# Designing an antibody Fv against a Deinococcus MerR-family transcriptional regulator

The target is a MerR-family transcriptional regulator from Deinococcus, possibly one domain of it: MQATAPHAPATLSIREAAETLGVTAHTLRYYERVGLLTGVPRDASTHRQYTPRELEMLRFLLRLRATGMPIRQMSTYVDLVRAGEHTLAERQALLAAHERAVVERIAQLQGDLQAVRQKLNVYATLAAPDLAAQKG

The starting Fv, numbered sequentially along each chain (H: heavy, L: light, target residues unprefixed): VH: QVQLVQSGSELKKPGASVRISCKASGYTFDEYMINWVRQAPGQGLEWMGWIVIFNRRQTYAQAFTGRFVFSLDTSVNTAYLQINSLEAGDTAVYYCARGETPESEYFAYWGQGTLVTVSS VL: QSALTQPPSASGSPGQSVTISCTGTSSNIGAYDHVSWYQQHPGSAPKLIIYEVNKRASGVPDRFSGSKSGNTASLTVSGLQAEDEADYYCSSLDSYSGFVFGGGTKLTVL

Predicted starting complex, target first:
């Protein structure tokens, strides 16, 4: 049994999908095992075939992960999507809470960055020959 | 140190049920899967399935759909294997096992095993 | 029968090398670089020796090595020692069954 041409615009192999998404095939299999991704079509040789629909969902899930959403919360989000349109308000509430958490983390990181910048300024001042001589 | 400590041996009659516990310590329980593996006397290892802790999603190998049930008590970091309607062929040592990382596809840590004997 | 085929026994004298084979199909060993090997002494749980075809688990001596070619994986134990006497199981990912194990090989040190 020969594989289908993996570069057709309709589907990608697991390797091609992983390369496109900037992750490993190992990560995609993990998402499938834990139920974040289900129903990925397979060809006659049982090779996974990622459609544009699966790639778009995966891209979004990977962004949620990269912005710090816990895997458990991502699982809740996926369950809501699968349950149908009656969960739209719940999905919105979940994502809004995540947005707030991300904004808070950005503010914390900005504060920490200022501390790093202040330390760098101190070292630039101490390294200057004239200023070092005046200090001491 | 990662540890998986299982409940003690069980002697049961056909038709009864048994529940084996697997208590985890030394790591964040929610982040991993727990796998179950069977070894009948004098025979090899047989993968039974896994349970994903954070969402309780269960996957069973085909031979173990029906009478075998995975469950959890996350308040005490414990996974359970329940076997209903026991048969003589269920006599085996049952292991729980965990990967090195949540994404690992191999079993780095094993419980000590629980012998279940089913005799009439 | 086991999805992966191993010889039921193997033997060698101390200091020799022994190779244990593990033959599967294009749906497991042939499809994935995720072969593992487990050592089991009598009365004990299995212990991971090799993962991802050829990587040694922590604390496993260099004399244990793994490889694969096509649908066949191999575990080689060089410099055989008495404590190497045990049962050895291979395992692999499988497209249909999740994980599959070999039937085991009893290694005897003569």
């Amino acid at each position: 049994m020969q594989a289908t041409a993996p570069h057709a615009p309709a589907t990608l192999s697991i390797r091609e999908a992983a390369e496109t998404l900037g992750v490993t095939a190992h990560t995609l299999r993990y998402y499938e095992r834990v139920g974040l991704l289900t129903g990925v079509p397979r060809d006659a040789s049982t090779h996974r075939q990622y459609t544009p629909r699966e790639l778009e969902m995966l891209r979004f899930l990977l962004r949620l992960r990269a912005t710090g959403m816990p895997i458990r919360q991502m699982s809740t989000y996926v369950d809501l999507v699968r349950a149908g349109e009656h969960t739209l308000a719940e999905r919105q509430a979940l994502l809004a809470a995540h947005e707030r958490a991300v904004v808070e983390r950005i503010a914390q990181l900005q504060g920490d960055l200022q501390a790093v910048r202040q330390k760098l300024n101190v070292y630039a001042t101490l390294a200057a020959p004239d200023l070092a001589a005046q200090k001491g | 140190q990662v540890q998986l400590v299982q409940s003690g041996s069980e002697l049961k009659k056909p038709g009864a049920s048994v529940r084996i516990s697997c208590k985890a310590s030394g790591y964040t329980f929610d982040e991993y899967m727990i796998n179950w593996v069977r070894q009948a006397p004098g025979q090899g290892l047989e993968w039974m399935g896994w349970i994903v802790i954070f969402n309780r999603r269960q996957t069973y190998a085909q031979a173990f759909t029906g009478r075998f049930v995975f469950s959890l008590d996350t308040s005490v970091n414990t996974a359970y294997l329940q076997i209903n309607s026991l048969e003589a062929g269920d006599t085996a040592v049952y292991y729980c096992a965990r990967g090195e990382t949540p994404e690992s596809e191999y079993f780095a840590y094993w419980g000590q095993g629980t012998l279940v004997t089913v005799s009439s | 029968q086991s999805a992966l085929t191993q010889p039921p026994s193997a033997s060698g004298s101390p200091g020799q090398s022994v190779t244990i084979s593990c033959t599967g199909t294009s749906s497991n060993i042939g499809a994935y670089d995720h072969v593992s090997w487990y050592q089991q002494h009598p009365g004990s749980a299995p212990k991971l020796i090799i993962y991802e075809v050829n990587k040694r688990a922590s604390g496993v001596p260099d004399r244990f090595s793994g490889s694969k070619s096509g649908n066949t994986a191999s575990l080689t134990v060089s410099g055989l020692q008495a404590e190497d006497e045990a049962d050895y199981y291979c395992s692999s990912l499988d497209s249909y069954s999740g994980f599959v194990f070999g039937g085991g090989t009893k290694l005897t040190v003569l």

All structures and binding effects described here are predicted by computation, and none has been measured in a laboratory.

## The heavy-chain patch around V34

The first step combines H:F54H, H:R57K and H:P102E, and gives a far poorer predicted binder than the start. H:F54 originally rests against V34, I71, R72 and S75, H:R57 lies on V34 and G35 near the like-charged R82, and H:P102 grazes Y30 and R33. The variant cannot be placed reliably on the target. A smaller, polar ring may suit V34 and I71 badly, but the mutations cannot be judged separately.

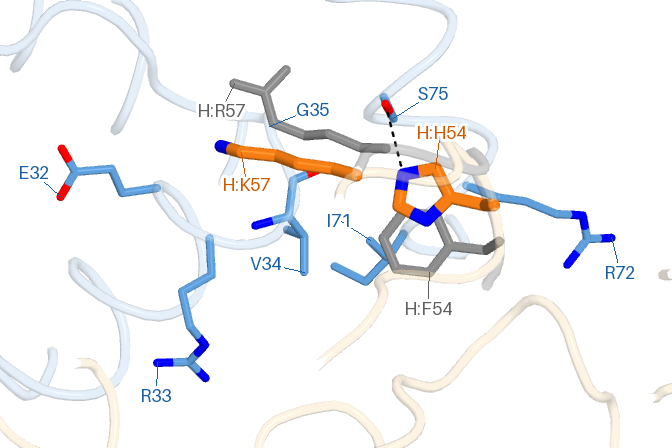
H:F54H and H:R57K near V34, G35, I71, R72 and S75, with old side chains gray, new ones orange and target residues blue. Here and below, any dashes link polar atoms that lie close in one sampled model; the description keeps to bonds found in a majority of the models.

Again from the start, H:M33E, H:V52I and L:H34Y produce a much poorer predicted binder. Beforehand, H:M33 sits against Y30 and R33, H:V52 against V34, and L:H34 against H26 with a hydrogen bond to R29. No dependable arrangement emerges afterwards. Burying a carboxylate in place of methionine could be costly, as could crowding from either larger side chain.

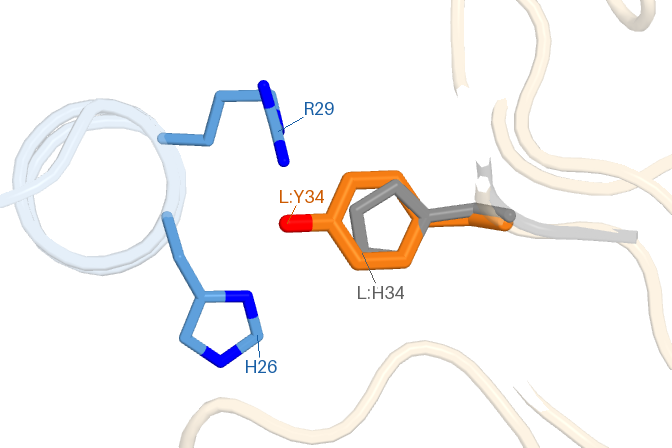
L:H34Y beside H26 and R29, with the variant overlaid on the earlier design's pose.

## CDR-L1 beside H26 and R29

L:H34T alone makes a better predicted binder and becomes the running best. Threonine gives up the histidine's packing on H26 and hydrogen bond to R29, and only skims those residues. Meanwhile, L:Y32 comes to lie against R29. The shorter side chain may leave room for this neighbouring ring to meet the arginine, a pairing often favourable in proteins.

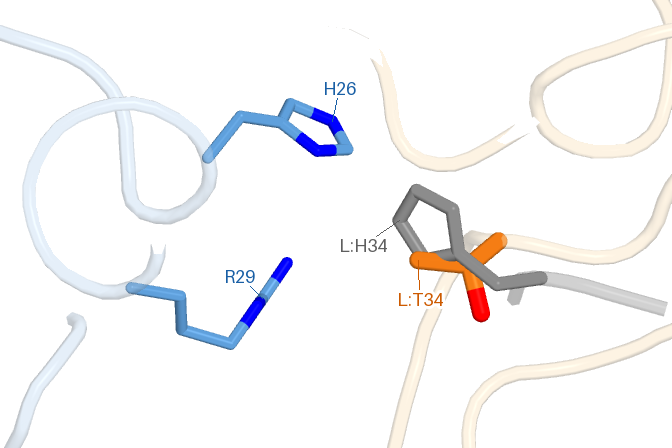
L:H34T beside H26 and R29.

## Heavy-chain loops facing R72 and Y30

Adding H:D30L, H:R57K and H:S104D yields a poorer predicted binder. The salt bridge from H:D30 to R72 gives way to a glancing leucine contact. In the running best, H:R57 hydrogen-bonds to the R33 backbone; lysine keeps that bond but loses the packing on V34 and G35. H:104 only brushes R33 as either serine or aspartate. The lost pairing or packing could matter, though neither is isolated.

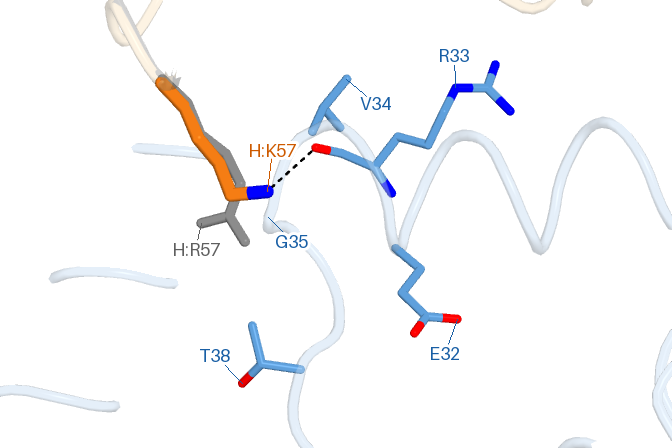
H:R57K near R33, V34 and G35.

With H:F54S, H:R57S and L:L93H, the design is a poorer predicted binder than the running best. Neither serine holds a steady contact, so the phenyl ring's packing and the arginine's hold on R33 to G35 disappear. The Fv sits differently, and L:93 leaves R29 to hydrogen-bond with the G68 backbone and touch P70. The large CDR-H2 side chains probably help set the orientation.

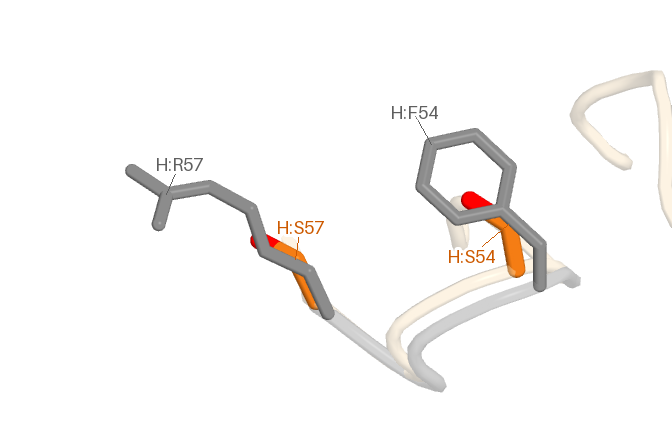
H:F54S and H:R57S with the old binder overlaid on the new pose, and no target residue near enough to draw.

The next step, H:E103S, leaves a poorer predicted binder. This CDR-H3 glutamate lies against T27 and Y30, hydrogen-bonds to T27, and bonds through its own backbone to R33. Serine retains only the Y30 packing. H:E31 gains a backbone hydrogen bond to Y30 and a salt bridge to R65, which apparently do not make up for the lost reach.

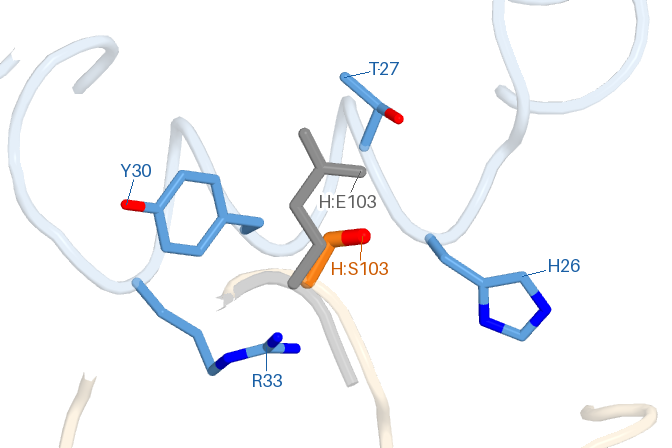
H:E103S among H26, T27, Y30 and R33.

H:D30M leaves predicted binding about unchanged and is not kept. Methionine leans on R72 in place of the salt bridge, while H:M33 loses its packing on R33. Nonpolar contact along the arginine seems able to stand in for charge pairing here.

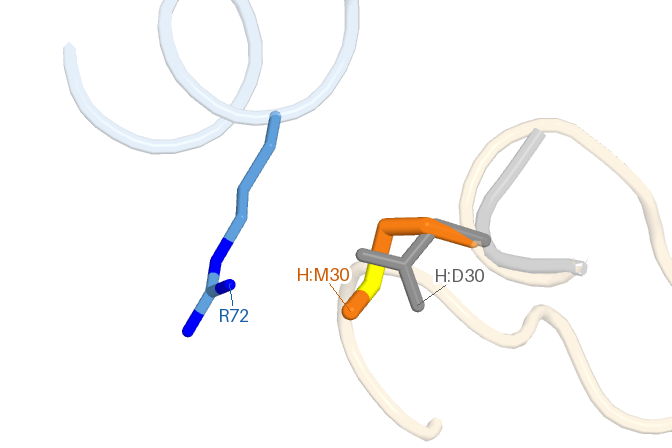
H:D30M next to R72.

H:D30E gives a comparable predicted binder, so the running best stands. The longer acid keeps the charge, yet rests against R72 without a salt bridge, again suggesting that this ion pair contributes little.

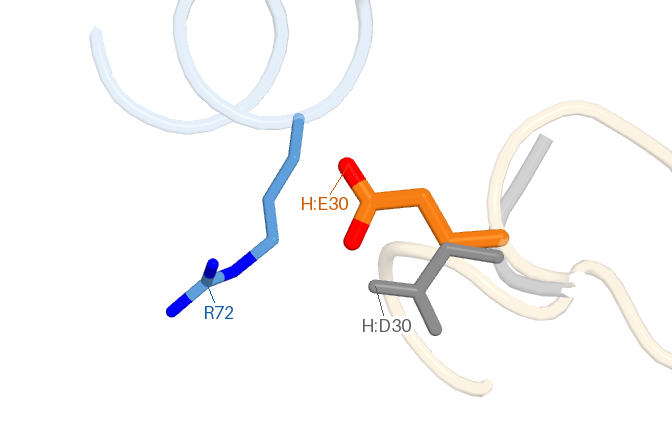
H:D30E next to R72.

Together, H:M33W, L:A31W and L:E52T make a far poorer predicted binder. In the running best, H:M33 fits against Y30 and R33, L:E52 touches H26, and L:A31 has no lasting contact. The variant has no trustworthy placement. Tryptophan may be too bulky for the flexible methionine's space, although the light-chain mutations could also be responsible.

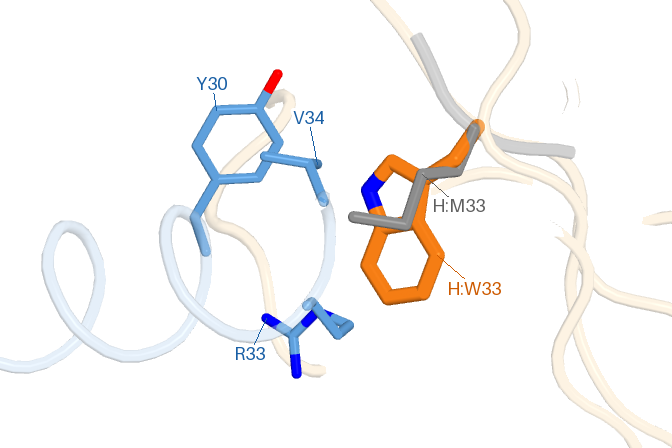
H:M33W near Y30, R33 and V34.

## CDR-L3 and the heavy-chain contacts near R72

The combination of H:D30E, L:S97E and L:G98P is a better predicted binder, and all three mutations pass into the running best. Here H:E30 preserves the salt bridge to R72. Neither light-chain position contacts the target steadily before or after, but nearby L:S95 now touches and hydrogen-bonds to T46. H:R57 also comes close to R82, a potentially repulsive pairing.

Since H:D30E alone changes little, the gain probably involves the CDR-L3 mutations. Replacing glycine with proline restricts the backbone and could position L:S95, but that effect cannot be separated from L:S97E.

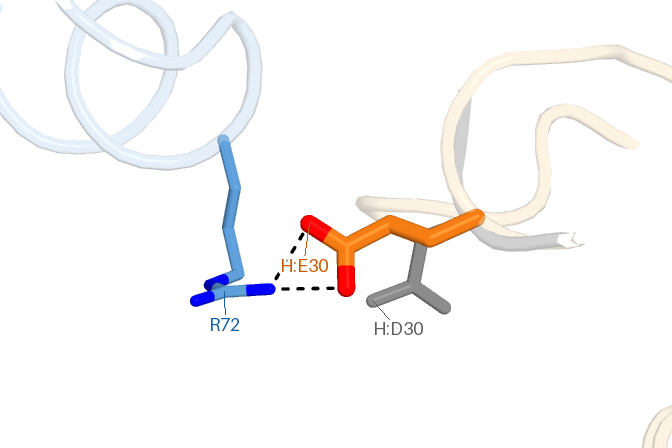
H:D30E and the target's R72.

A far poorer predicted binder results from the single mutation H:N55V. The asparagine amide hydrogen-bonds to the V34 backbone and to S75, whereas valine merely sits against V34. H:R57 also moves off G35 and away from R82. Despite its hydrophobic neighbours, this position appears to need a polar group that satisfies the target's hydrogen-bonding partners.

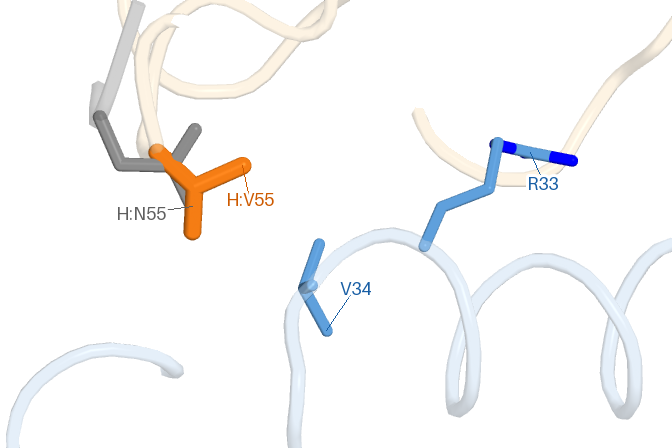
H:N55V near R33 and V34, with the old binder overlaid on the new pose.

H:V52I, L:Y32F and L:S95Y turn the running best into a much poorer predicted binder. The original residues meet V34, R29 and T46 respectively, and the variant's position is too uncertain to assign new contacts. Tyrosine may not fit where serine bonds to T46. H:V52I has now appeared in two large setbacks, but always with other mutations, so its role is unresolved.

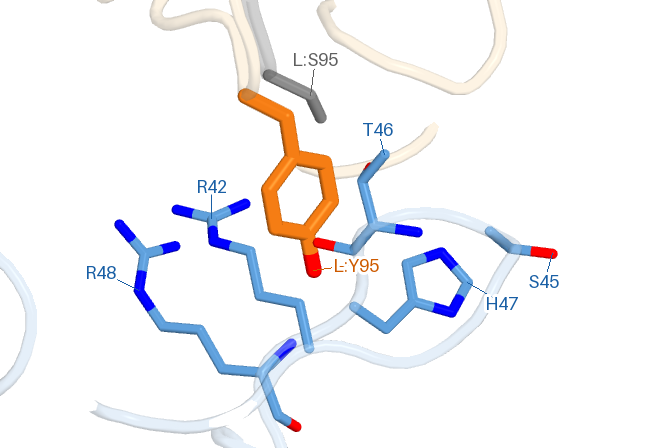
L:S95Y near R42, T46 and R48, with the variant overlaid on the earlier design's pose.

## Along the target helices, from H26 to R72

The step carrying H:F54Y, H:E103D and L:T34V gives a far poorer predicted binder. It adds a hydroxyl to the ring facing V34 and I71, shortens the acid that reaches T27, and removes a hydroxyl at the fringe of H26 and R29. Each mutation is conservative, and without a credible model of the complex, the contacts cannot explain which matters.

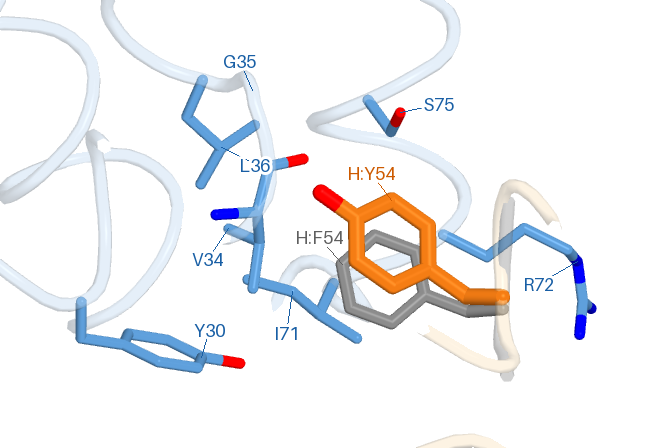
H:F54Y near V34, I71, R72 and S75, with the variant overlaid on the earlier design's pose.

On its own, H:E105Y makes the Fv a poorer predicted binder. Glutamate nestles against H26, R29 and R33, hydrogen-bonding to the histidine and forming salt bridges with the arginines. Tyrosine still touches H26 and R33 and bonds to the R29 backbone, but carries no charge.

Elsewhere, H:R57 and H:P102 gain hydrogen bonds with R33 and L:Y32 reaches A25, while H:N55 loses its bond to S75 and H:E103 its bond to T27. The likeliest reading is that this basic patch prefers an acid, though the neighbouring losses may contribute.

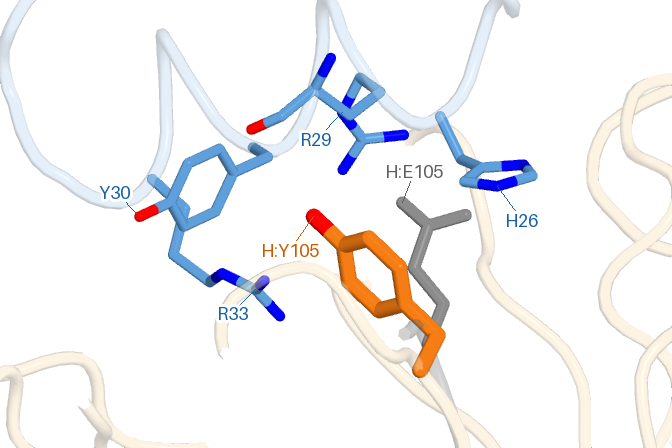
H:E105Y among H26, R29, Y30 and R33.

Combining H:E103Q, H:E105A and L:S95G also produces a poorer predicted binder. H:Q103 stays on Y30 and bonds through its backbone to H26 and R33, but leaves T27. H:A105 touches only H26, with the salt bridges gone. L:G95 trades T46 for backbone hydrogen bonds to R42 and R48. CDR-L1 gains contact with A25, H26 and R29, while H:F54 slips off V34 and H:P102 off Y30. Removing acids beside the arginines plausibly outweighs the gains.

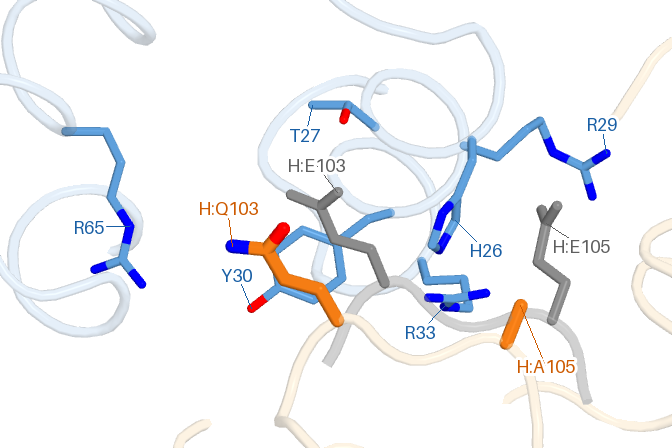
H:E103Q and H:E105A near H26, T27, R29, Y30 and R33.

H:E30Y is neither a clearly better nor a clearly poorer predicted binder, and is not carried forward. The ring settles against I71 in exchange for the R72 salt bridge, consistent with a position that accepts either packing or charge pairing.

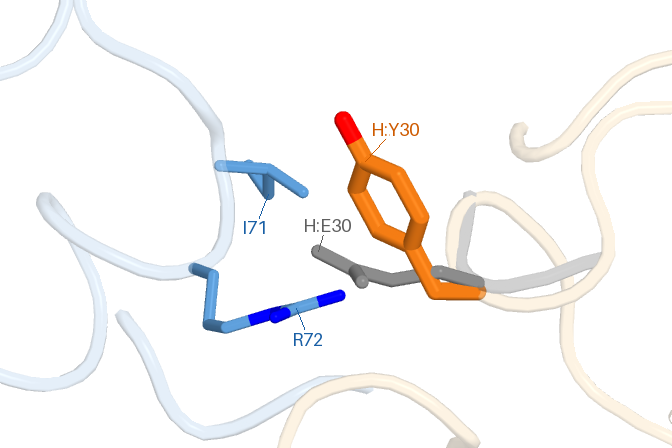
H:E30Y beside I71 and R72.

## The whole interface

The best design overall carries H:D30E, L:H34T, L:S97E and L:G98P. It is a far better predicted binder than the start, with moderate confidence in its modelled interface.

Its sequence is: VH: QVQLVQSGSELKKPGASVRISCKASGYTFEEYMINWVRQAPGQGLEWMGWIVIFNRRQTYAQAFTGRFVFSLDTSVNTAYLQINSLEAGDTAVYYCARGETPESEYFAYWGQGTLVTVSS VL: QSALTQPPSASGSPGQSVTISCTGTSSNIGAYDTVSWYQQHPGSAPKLIIYEVNKRASGVPDRFSGSKSGNTASLTVSGLQAEDEADYYCSSLDSYEPFVFGGGTKLTVL

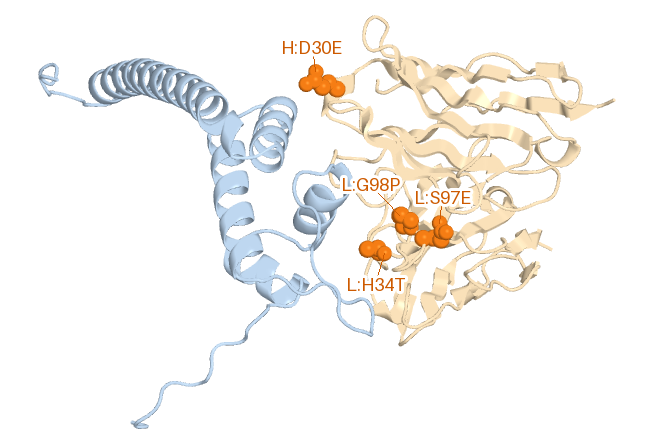
The final complex, with the target pale blue, the binder pale orange and side chains that differ from the start as orange spheres.

The predictions favour glutamates in CDR-H3, with H:E105 pairing with R29 and R33 and H:E103 reaching T27 and Y30. They also favour an amide at H:55 for the V34 backbone and S75. Single mutations support all three choices. The phenyl ring of H:F54 against V34 and I71, and the flexible H:M33 against Y30 and R33, also look worth keeping, though that evidence comes from combined mutations.

On the light chain, the predictions prefer a small threonine at L:34, with L:Y32 against R29, and a CDR-L3 carrying L:E97 and L:P98, with L:S95 meeting T46. H:30 is permissive, accepting either acid, methionine or tyrosine. The changes to avoid are stripping the CDR-H3 acids, putting valine in place of the H:55 amide and, less certainly, replacing H:F54 or adding bulk at H:33, H:52 or L:95.